Nanobody variants against a Pasteurellaceae colicin D C-terminal domain-containing protein

A phenylalanine on a strand is the lone aromatic residue in a site that also spans helix and loops. The target is a colicin D C-terminal domain-containing protein from Pasteurellaceae, possibly just one domain of it, and the binder is a 124-residue nanobody. All structures and binding outcomes here are computed predictions, and none comes from an assay.

Target sequence: MQESIIEHLNDVETIEFGRYRLEGSRVFYNKITGMAVVIDKDGNFVTAFIPKDEPDMNRFQLSNYLKSGYLR

Starting nanobody: QVQLVESGGGLVQAGGSLTLSCVASGRTSSLKTMGWFRQAPGKEREFVAAILLRLGITNYADSVKGRFTISRDDAKNTVYLQMNSLKPEETAVYYCAAALRYQDNFPVEDFDYWGQGTQVTVSS

Folding the sequences together gives this model.
């Protein structure tokens, strides 16, 4: 696992909230950095990114995630 | 404060199996990693296995991969080390250790709490 991901997981502001596409996936979100880290049901790293809203494109990834817990 | 108590050590013949347990007590909700180290006479304490508690991610020393399995009972604050196909060179005192942070390498100095150890003796 990359050092930056370990730092994210250890950050006091990082919370476990929601799921990503794959069943059993876990999302670790930090509201200060904006980073979401996704771990699968087996504990493998899946992806890391900053969810965003793009209102001009009618895309509300961050808002939908914060509302429903479903990161897509 | 956290206390760690190991059990399950003993004498076993080469090729045999043994299960170690480590019970954590005290302020255990802050623990992020638990693991096992071992120390043979005259040698440095060496990493055996660890588990990142909430994540379920396991890590093993190369010398034990495929033979040892670390696991956790979610309800009991207990970590287990199942040791199969034991070899005489695995004779050592086995220590449970715990850390307040997740880790991706497991140096002795990164662990915050230690048990007193349990002796495992593998006879040839």
């Amino acid at each position: 696992m990359q050092e930056s991901i370990i730092e994210h997981l250890n950050d006091v502001e990082t919370i476990e909230f929601g799921r990503y596409r794959l069943e059993g996936s876990r999302v670790f979100y930090n509201k200060i950095t904006g980073m979401a880290v996704v771990i699968d049901k087996d504990g493998n790293f899946v992806t890391a990114f900053i969810p965003k809203d793009e209102p001009d494109m009618n895309r509300f990834q961050l808002s939908n995630y914060l509302k429903s817990g479903y990161l897509r | 404060q956290v206390q760690l108590v190991e059990s399950g050590g003993g004498l076993v013949q080469a090729g045999g199996s043994l299960t170690l347990s480590c019970v954590a007590s005290g302020r255990t909700s802050s623990l992020k990693t638990m693991g096992w180290f071992r120390q043979a006479p005259g040698k440095e304490r060496e990493f055996v296995a660890a588990i990142l508690l909430r994540l379920g991610i396991t890590n093993y020393a190369d010398s034990v991969k495929g033979r040892f399995t670390i696991s956790r009972d979610d309800a009991k604050n207990t970590v287990y080390l199942q040791m199969n196909s034991l070899k005489p060179e695995e004779t050592a005192v086995y220590y449970c250790a715990a850390a307040l942070r997740y880790q991706d390498n497991f140096p002795v100095e990164d662990f915050d709490y230690w048990g007193q150890g349990t002796q495992v003796t593998v006879s040839s």

Residues are numbered sequentially along each chain, not by an antibody scheme. Each variant is built on the best design so far, the incumbent, and compared with it. Swaps are always in the binder.

Variant 1. L52M/G56K/Y102N/P107E makes two swaps in CDR2 and two in CDR3. The old residues have no assignable contacts, since the starting design cannot be placed reliably. Predicted binding is far better, and this variant becomes the incumbent. M52 rests against target L9, and the K56 backbone hydrogen-bonds to target R26. N102 hydrogen-bonds to the target's L9 backbone and, through its own backbone, to N10, while E107 makes no lasting contact. A flexible hydrophobe and a small amide plausibly suit this part of the helix, but no single swap can be credited.

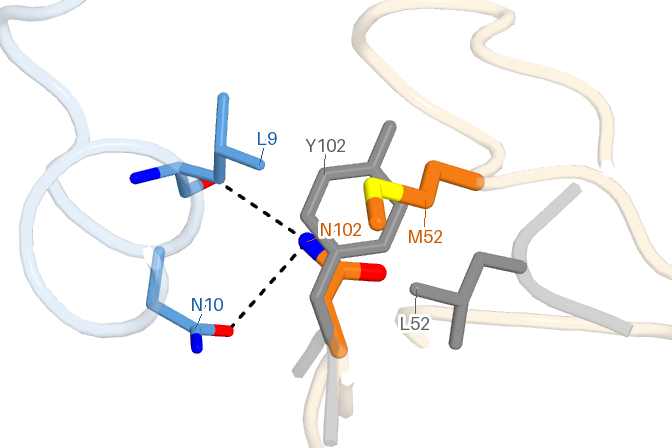
Y102N and L52M beside target L9 and N10, with old side chains gray, new ones orange and target residues blue. In every panel, a dashed line is a polar contact in that particular model; some don't hold up in repeat predictions, and the text doesn't count them.

Variant 2. R54Y replaces a CDR2 arginine that hydrogen-bonds to the backbone of target D11 and T14 and lies against V12. Relative to the incumbent, the swap makes a far poorer predicted binder. No dependable pose remains. Arginine offers several hydrogen-bond donors on a long, flexible stem, and a rigid phenol probably cannot serve the loop backbone in the same way.

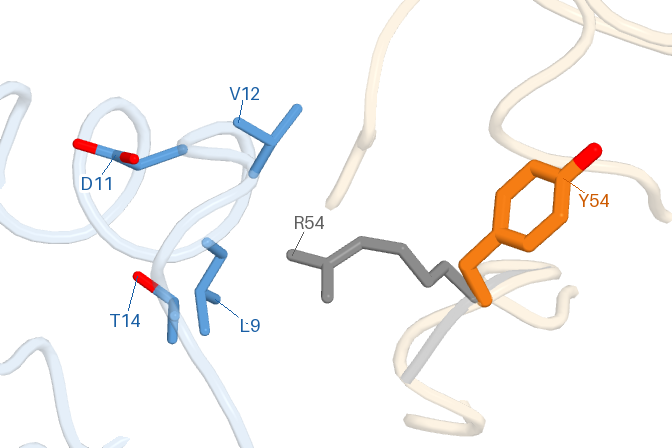
R54Y laid onto the earlier design's pose, with target L9, D11, V12 and T14.

Variant 3. R54L/L55R/R101N/D104N changes R54 along with L55, which sits against target L9 and F28 and bonds to R26 through its backbone. In CDR3, R101 touches target N10, while D104 contacts M1 and I6 and bonds to the M1 backbone. The model says the interface weakens greatly. The binder has no settled placement. Losing the donors at 54 or putting charge on a hydrophobic patch at 55 could each be responsible.

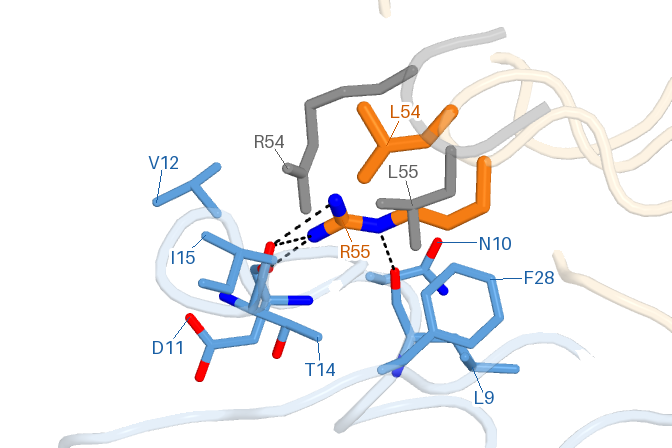
L55R and R54L with target L9, N10, D11, V12, T14, I15 and F28.

Variant 4. D104P alone removes the aspartate that meets target M1 and I6. Computed binding is worse than the incumbent's. P104 touches target Q2 instead. Binder R54 gains a bond to the target's L9 backbone and framework K65 reaches D42, but R54 loses V12, I57 loses I39 and R101 loses N10. Proline restricts the backbone, and the scattered changes suggest that the binder shifts in this background.

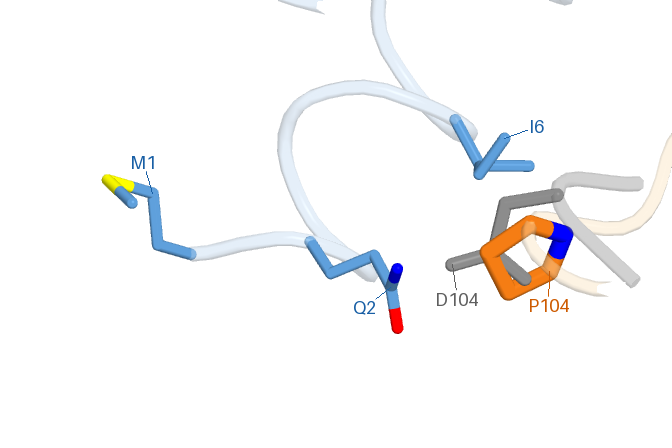
D104P with target M1, Q2 and I6.

Variant 5. A99G trims a CDR3 alanine with no persistent target contact. The result is a poorer predicted binder than the incumbent. G99 also stays off the target, yet binder R101 loses target N10 and binder N102 loses its bond to the L9 backbone. Glycine may loosen the loop that presents these residues.

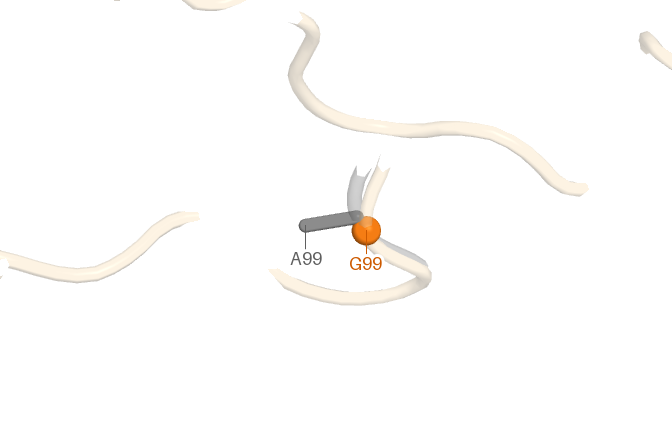
A99G, with no target residue close enough to draw.

Variant 6. L55S/D104A shortens the leucine against target L9 and F28 and the aspartate against M1 and I6. In the model, the interface is much weaker. No reliable pose emerges. Serine is small and polar for that hydrophobic patch, although the swap at 104 may contribute too.

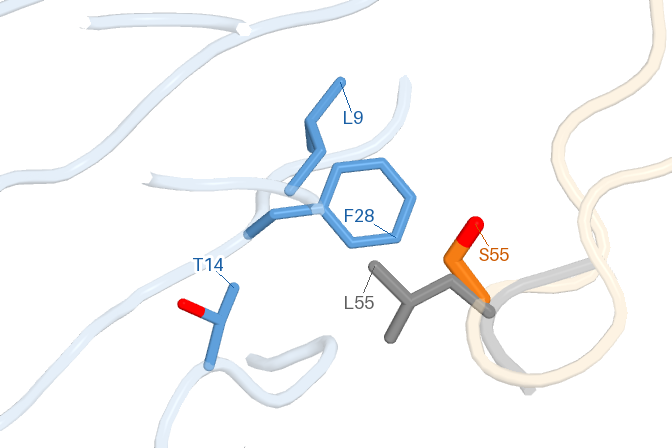
L55S laid onto the earlier design's pose, with target L9, T14 and F28.

Variant 7. N102D turns the amide that bonds to the target's L9 backbone, and lies against N10, into a carboxylate. Predicted binding falls far below the incumbent's. D102 keeps the contacts with N10 but loses the bond to L9. Binder R54 picks up a bond to that backbone, while R101 leaves N10. Asparagine probably donates a hydrogen bond to the L9 carbonyl, which a charged aspartate of nearly the same shape cannot do.

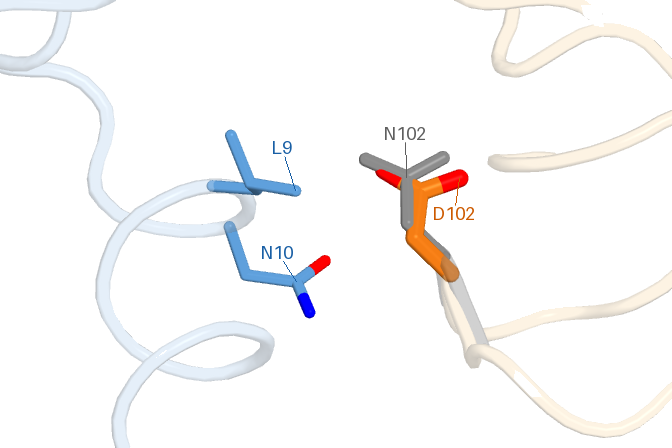
N102D with target L9 and N10.

Variant 8. I57Y/N59Q/R101N/D104F alters I57, which lies against target F28 and I39, and N59, which bonds to the target's G43 backbone. It also replaces R101 at target N10 and D104 at M1 and I6. These swaps make a much poorer predicted binder. Its position on the target is uncertain. Larger side chains at 57 and 59 may crowd the site, but the effects cannot be separated.

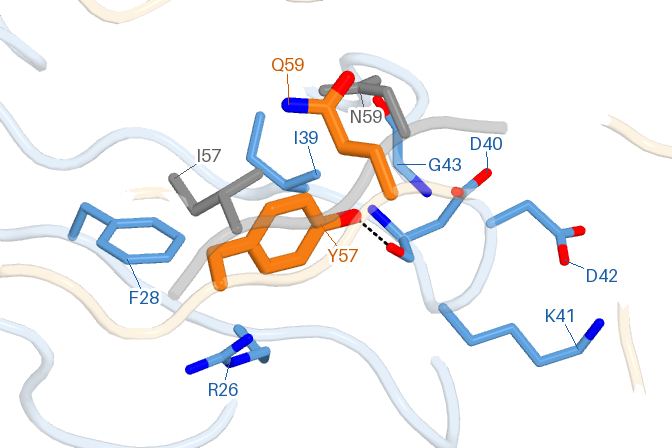
I57Y and N59Q with target R26, F28, I39, D40, K41, D42 and G43.

Variant 9. F106Y adds a hydroxyl to a CDR3 ring that has no regular contact with the target. The model says the interface strengthens, and the variant becomes the incumbent. Y106 makes no regular contact either, so the contacts do not explain the gain. An indirect effect on the shape of CDR3 is possible.

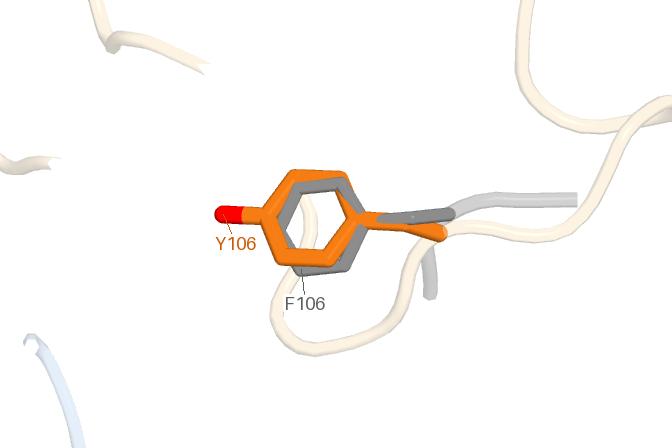
F106Y, with no target residue close enough to draw.

Variant 10. L55S/I57A/N59R/R101N shrinks both L55 and I57, which together cover target L9, F28 and I39. It also replaces N59, now bonded to the backbone of target D42 and G43, and R101 at N10. Modelled binding is far worse than the incumbent's. The complex has no trustworthy pose. Stripping so much hydrophobic surface is a likely cause, though either of the other swaps could matter.

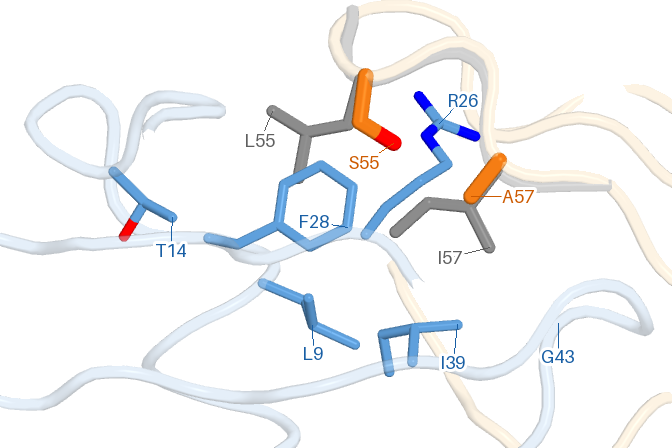
L55S and I57A laid onto the earlier design's pose, with target L9, T14, R26, F28, I39 and G43.

Variant 11. D104P returns in the Y106 background, where the aspartate hydrogen-bonds to target Q2 and touches both Q2 and I6. The swap yields a far poorer predicted binder. P104 still touches both residues, but the hydrogen bond is gone. As in variant 4, proline by itself seems not to make up for the polar contact it removes.

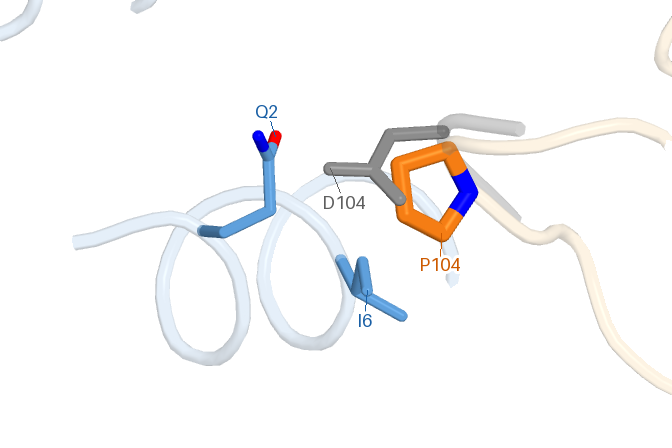
D104P with target Q2 and I6.

Variant 12. R54Q/T58I replaces the arginine at the target's D11 to T14 loop and a CDR2 threonine that only grazes target D42 and G43. The computed interface weakens sharply. No convincing placement is found. Glutamine is shorter and has fewer donors than arginine, and variant 2 makes position 54 the likelier cause.

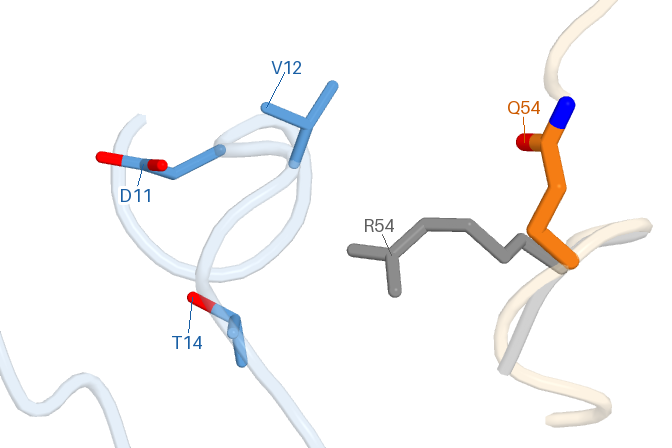
R54Q laid onto the earlier design's pose, with target D11, V12 and T14.

Variant 13. L55I/N102R changes the leucine against target L9 and F28 and the asparagine bonded to L9 and N10. Predicted binding is much worse than the incumbent's. The pose is unresolved. Arginine can donate hydrogen bonds but is probably too long for the place asparagine fills, and isoleucine's branching may also fit poorly at 55.

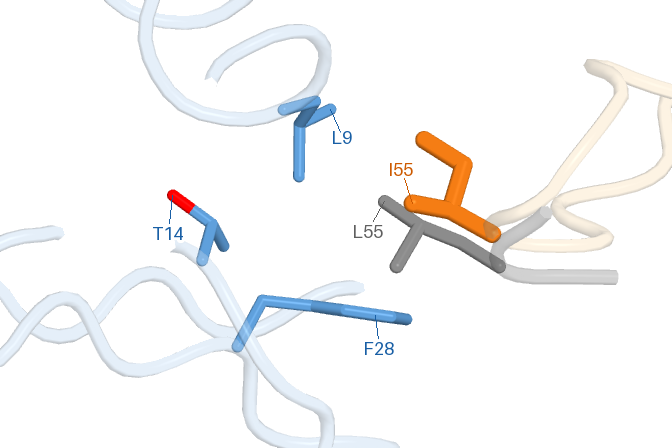
L55I with target L9, T14 and F28.

Variant 14. T58I/D104P combines swaps of the threonine skirting target D42 and G43 and the aspartate that bonds to Q2 and touches I6. Together they make a better predicted binder, which becomes the incumbent. I58 still only brushes D42 and G43, and P104 rests on I6. Nearby, binder I57 gains contact with target G43, N59 gains a hydrogen bond to N44, and K65 reaches D42. Only T58I separates this from variant 11, so it makes the difference when proline is present, perhaps by seating its neighbours against the target loop. T58I alone is untested.

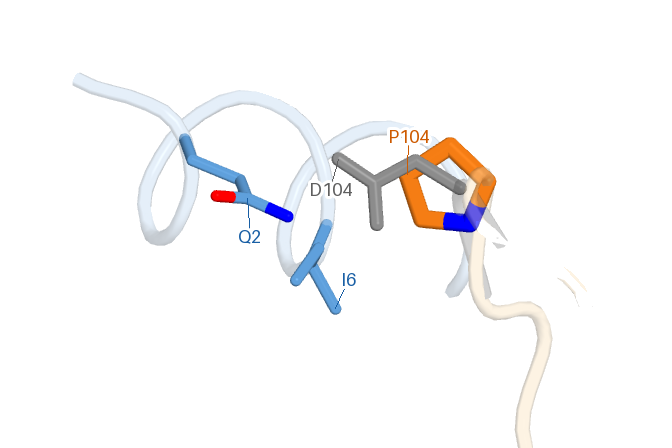
D104P with target Q2 and I6.

Variant 15. R54S/N59S shortens the arginine at target D11, V12 and T14 and the asparagine bonded to N44 and the backbone of D42 and G43. The model has the interface weakening greatly. S54 makes no sustained contact, S59 only skims D42 and G43, and binder I57 loses G43. Serine appears too short to reach either target loop well.

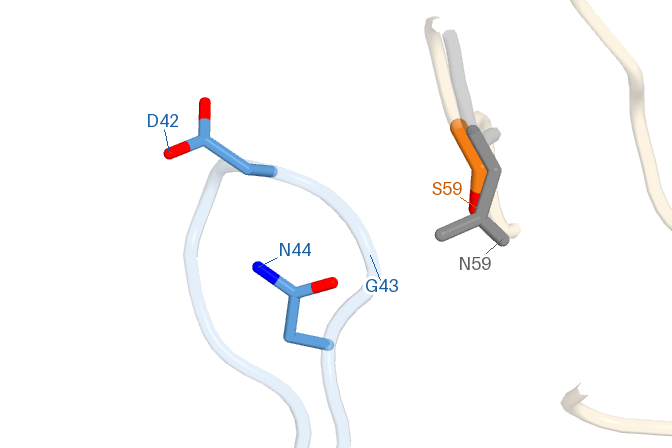
N59S with target D42, G43 and N44.

Variant 16. R54P/I58V/R101S/N105A replaces R54 and three residues with only marginal contacts: I58 near target D42 and G43, R101 near I6 and N10, and N105 near Q2. Computed binding is far below the incumbent's. The binder cannot be placed with confidence. Proline has no donors to replace those of R54, which may be enough to account for this.

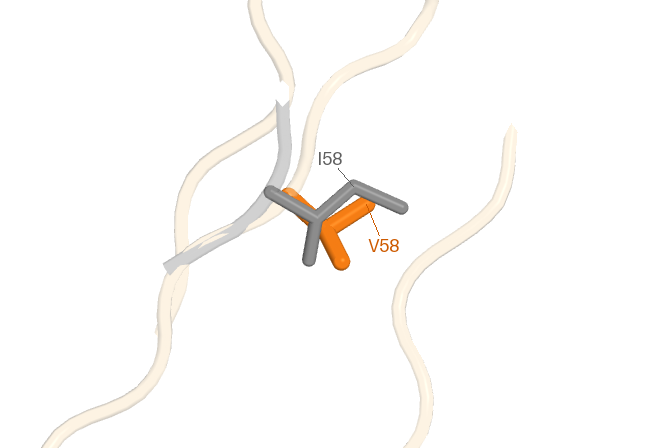
I58V laid onto the earlier design's pose, with no target residue close enough to draw.

Variant 17. R54G/L55I/R101A/N105D changes R54 at the D11 to T14 loop, L55 against target L9 and F28, and the lightly engaged R101 and N105. The variant is a much poorer predicted binder. It adopts no clear pose. The missing arginine side chain at 54 is again a likely cause, leaving the effect of L55I unknown.

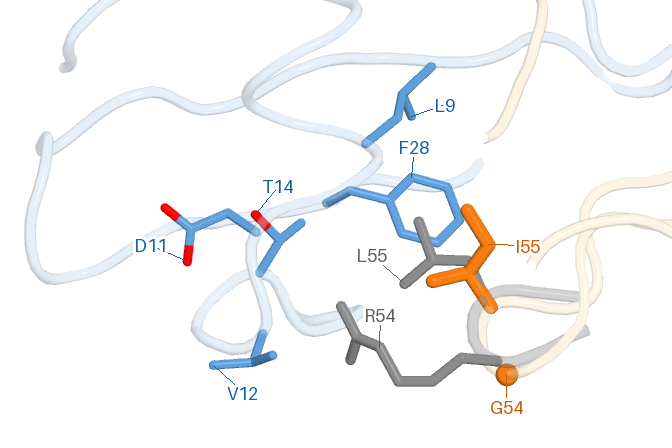
L55I and R54G laid onto the earlier design's pose, with target L9, D11, V12, T14 and F28.

Variant 18. R54G alone deletes the side chain that bonds to the backbone of target D11 and T14 and touches V12. The model says the interface is greatly weakened. G54 has no stable contact with the target. This isolates the cost of losing the arginine, and supports the inference that its reach and donors anchor the binder to this loop.

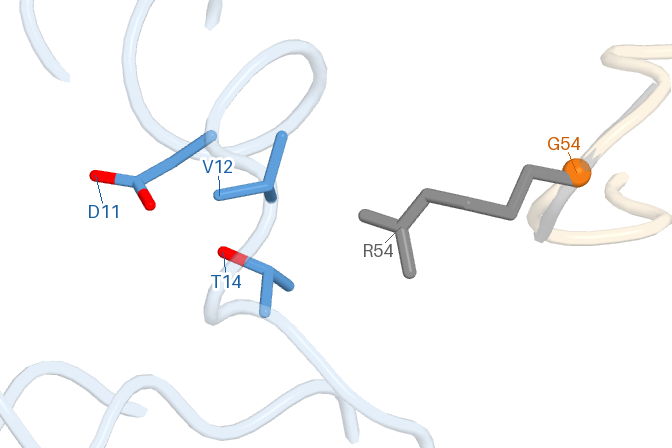
R54G with target D11, V12 and T14.

Variant 19. I57Y alone enlarges the isoleucine that nestles against target F28, I39 and G43. Predicted binding is far worse than the incumbent's. No credible pose remains. The space probably suits a compact aliphatic group and cannot take a tyrosine ring, which could also explain variant 8.

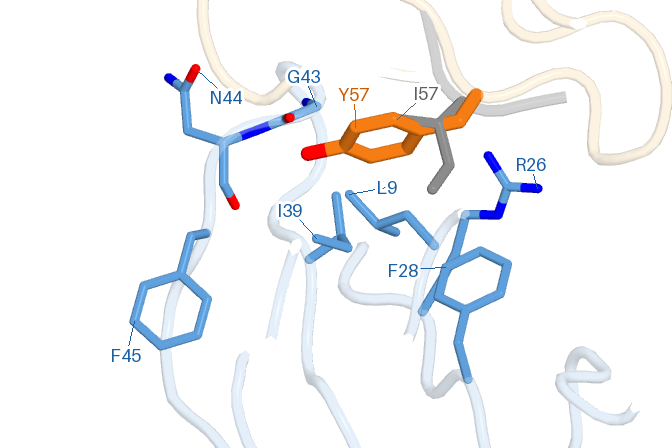
I57Y laid onto the earlier design's pose, with target L9, R26, F28, I39, G43, N44 and F45.

The best design is variant 14, which carries L52M/G56K/T58I/Y102N/D104P/F106Y/P107E. It is predicted to bind far better than the start, with a confidently modelled interface.

Final nanobody: QVQLVESGGGLVQAGGSLTLSCVASGRTSSLKTMGWFRQAPGKEREFVAAIMLRLKIINYADSVKGRFTISRDDAKNTVYLQMNSLKPEETAVYYCAAALRNQPNYEVEDFDYWGQGTQVTVSS

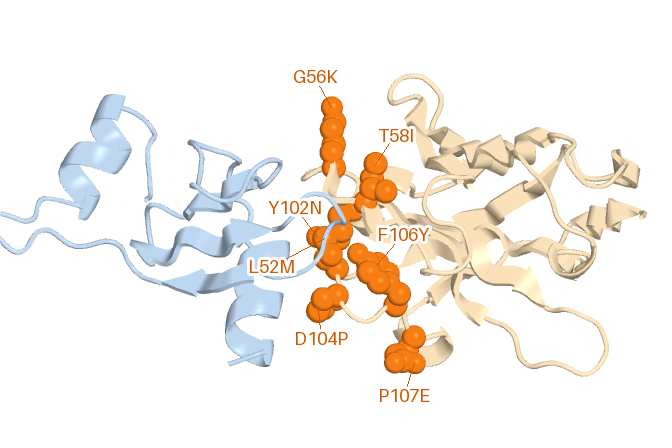
The whole final complex, with the target pale blue, the binder pale orange and side chains that differ from the start as orange spheres.

The predictions favor a binder whose CDR2 covers the hydrophobic patch of target L9, F28 and I39 with nonaromatic, nonpolar side chains: M52, L55 and I57. Of these, only position 57 is tested alone. The backbone at binder positions 55 and 56 bonds to target R26.

Around that patch, the predictions favor side chains that hydrogen-bond to target backbone: a long arginine at 54 for D11 and T14, a short neutral asparagine at 102 for L9, and, on less direct evidence, asparagine at 59 for D42 and G43. Binder Q103 and P104 cover target I6, though proline is favored only in company with I58. Away from the contacts, tyrosine is preferred to phenylalanine at 106, and alanine to glycine at 99.

The swaps to avoid, on these predictions, are any replacement of R54, a carboxylate at 102 and a bulky ring at 57. Every variant that changes L55 or N59 also fares far worse, though always alongside other swaps.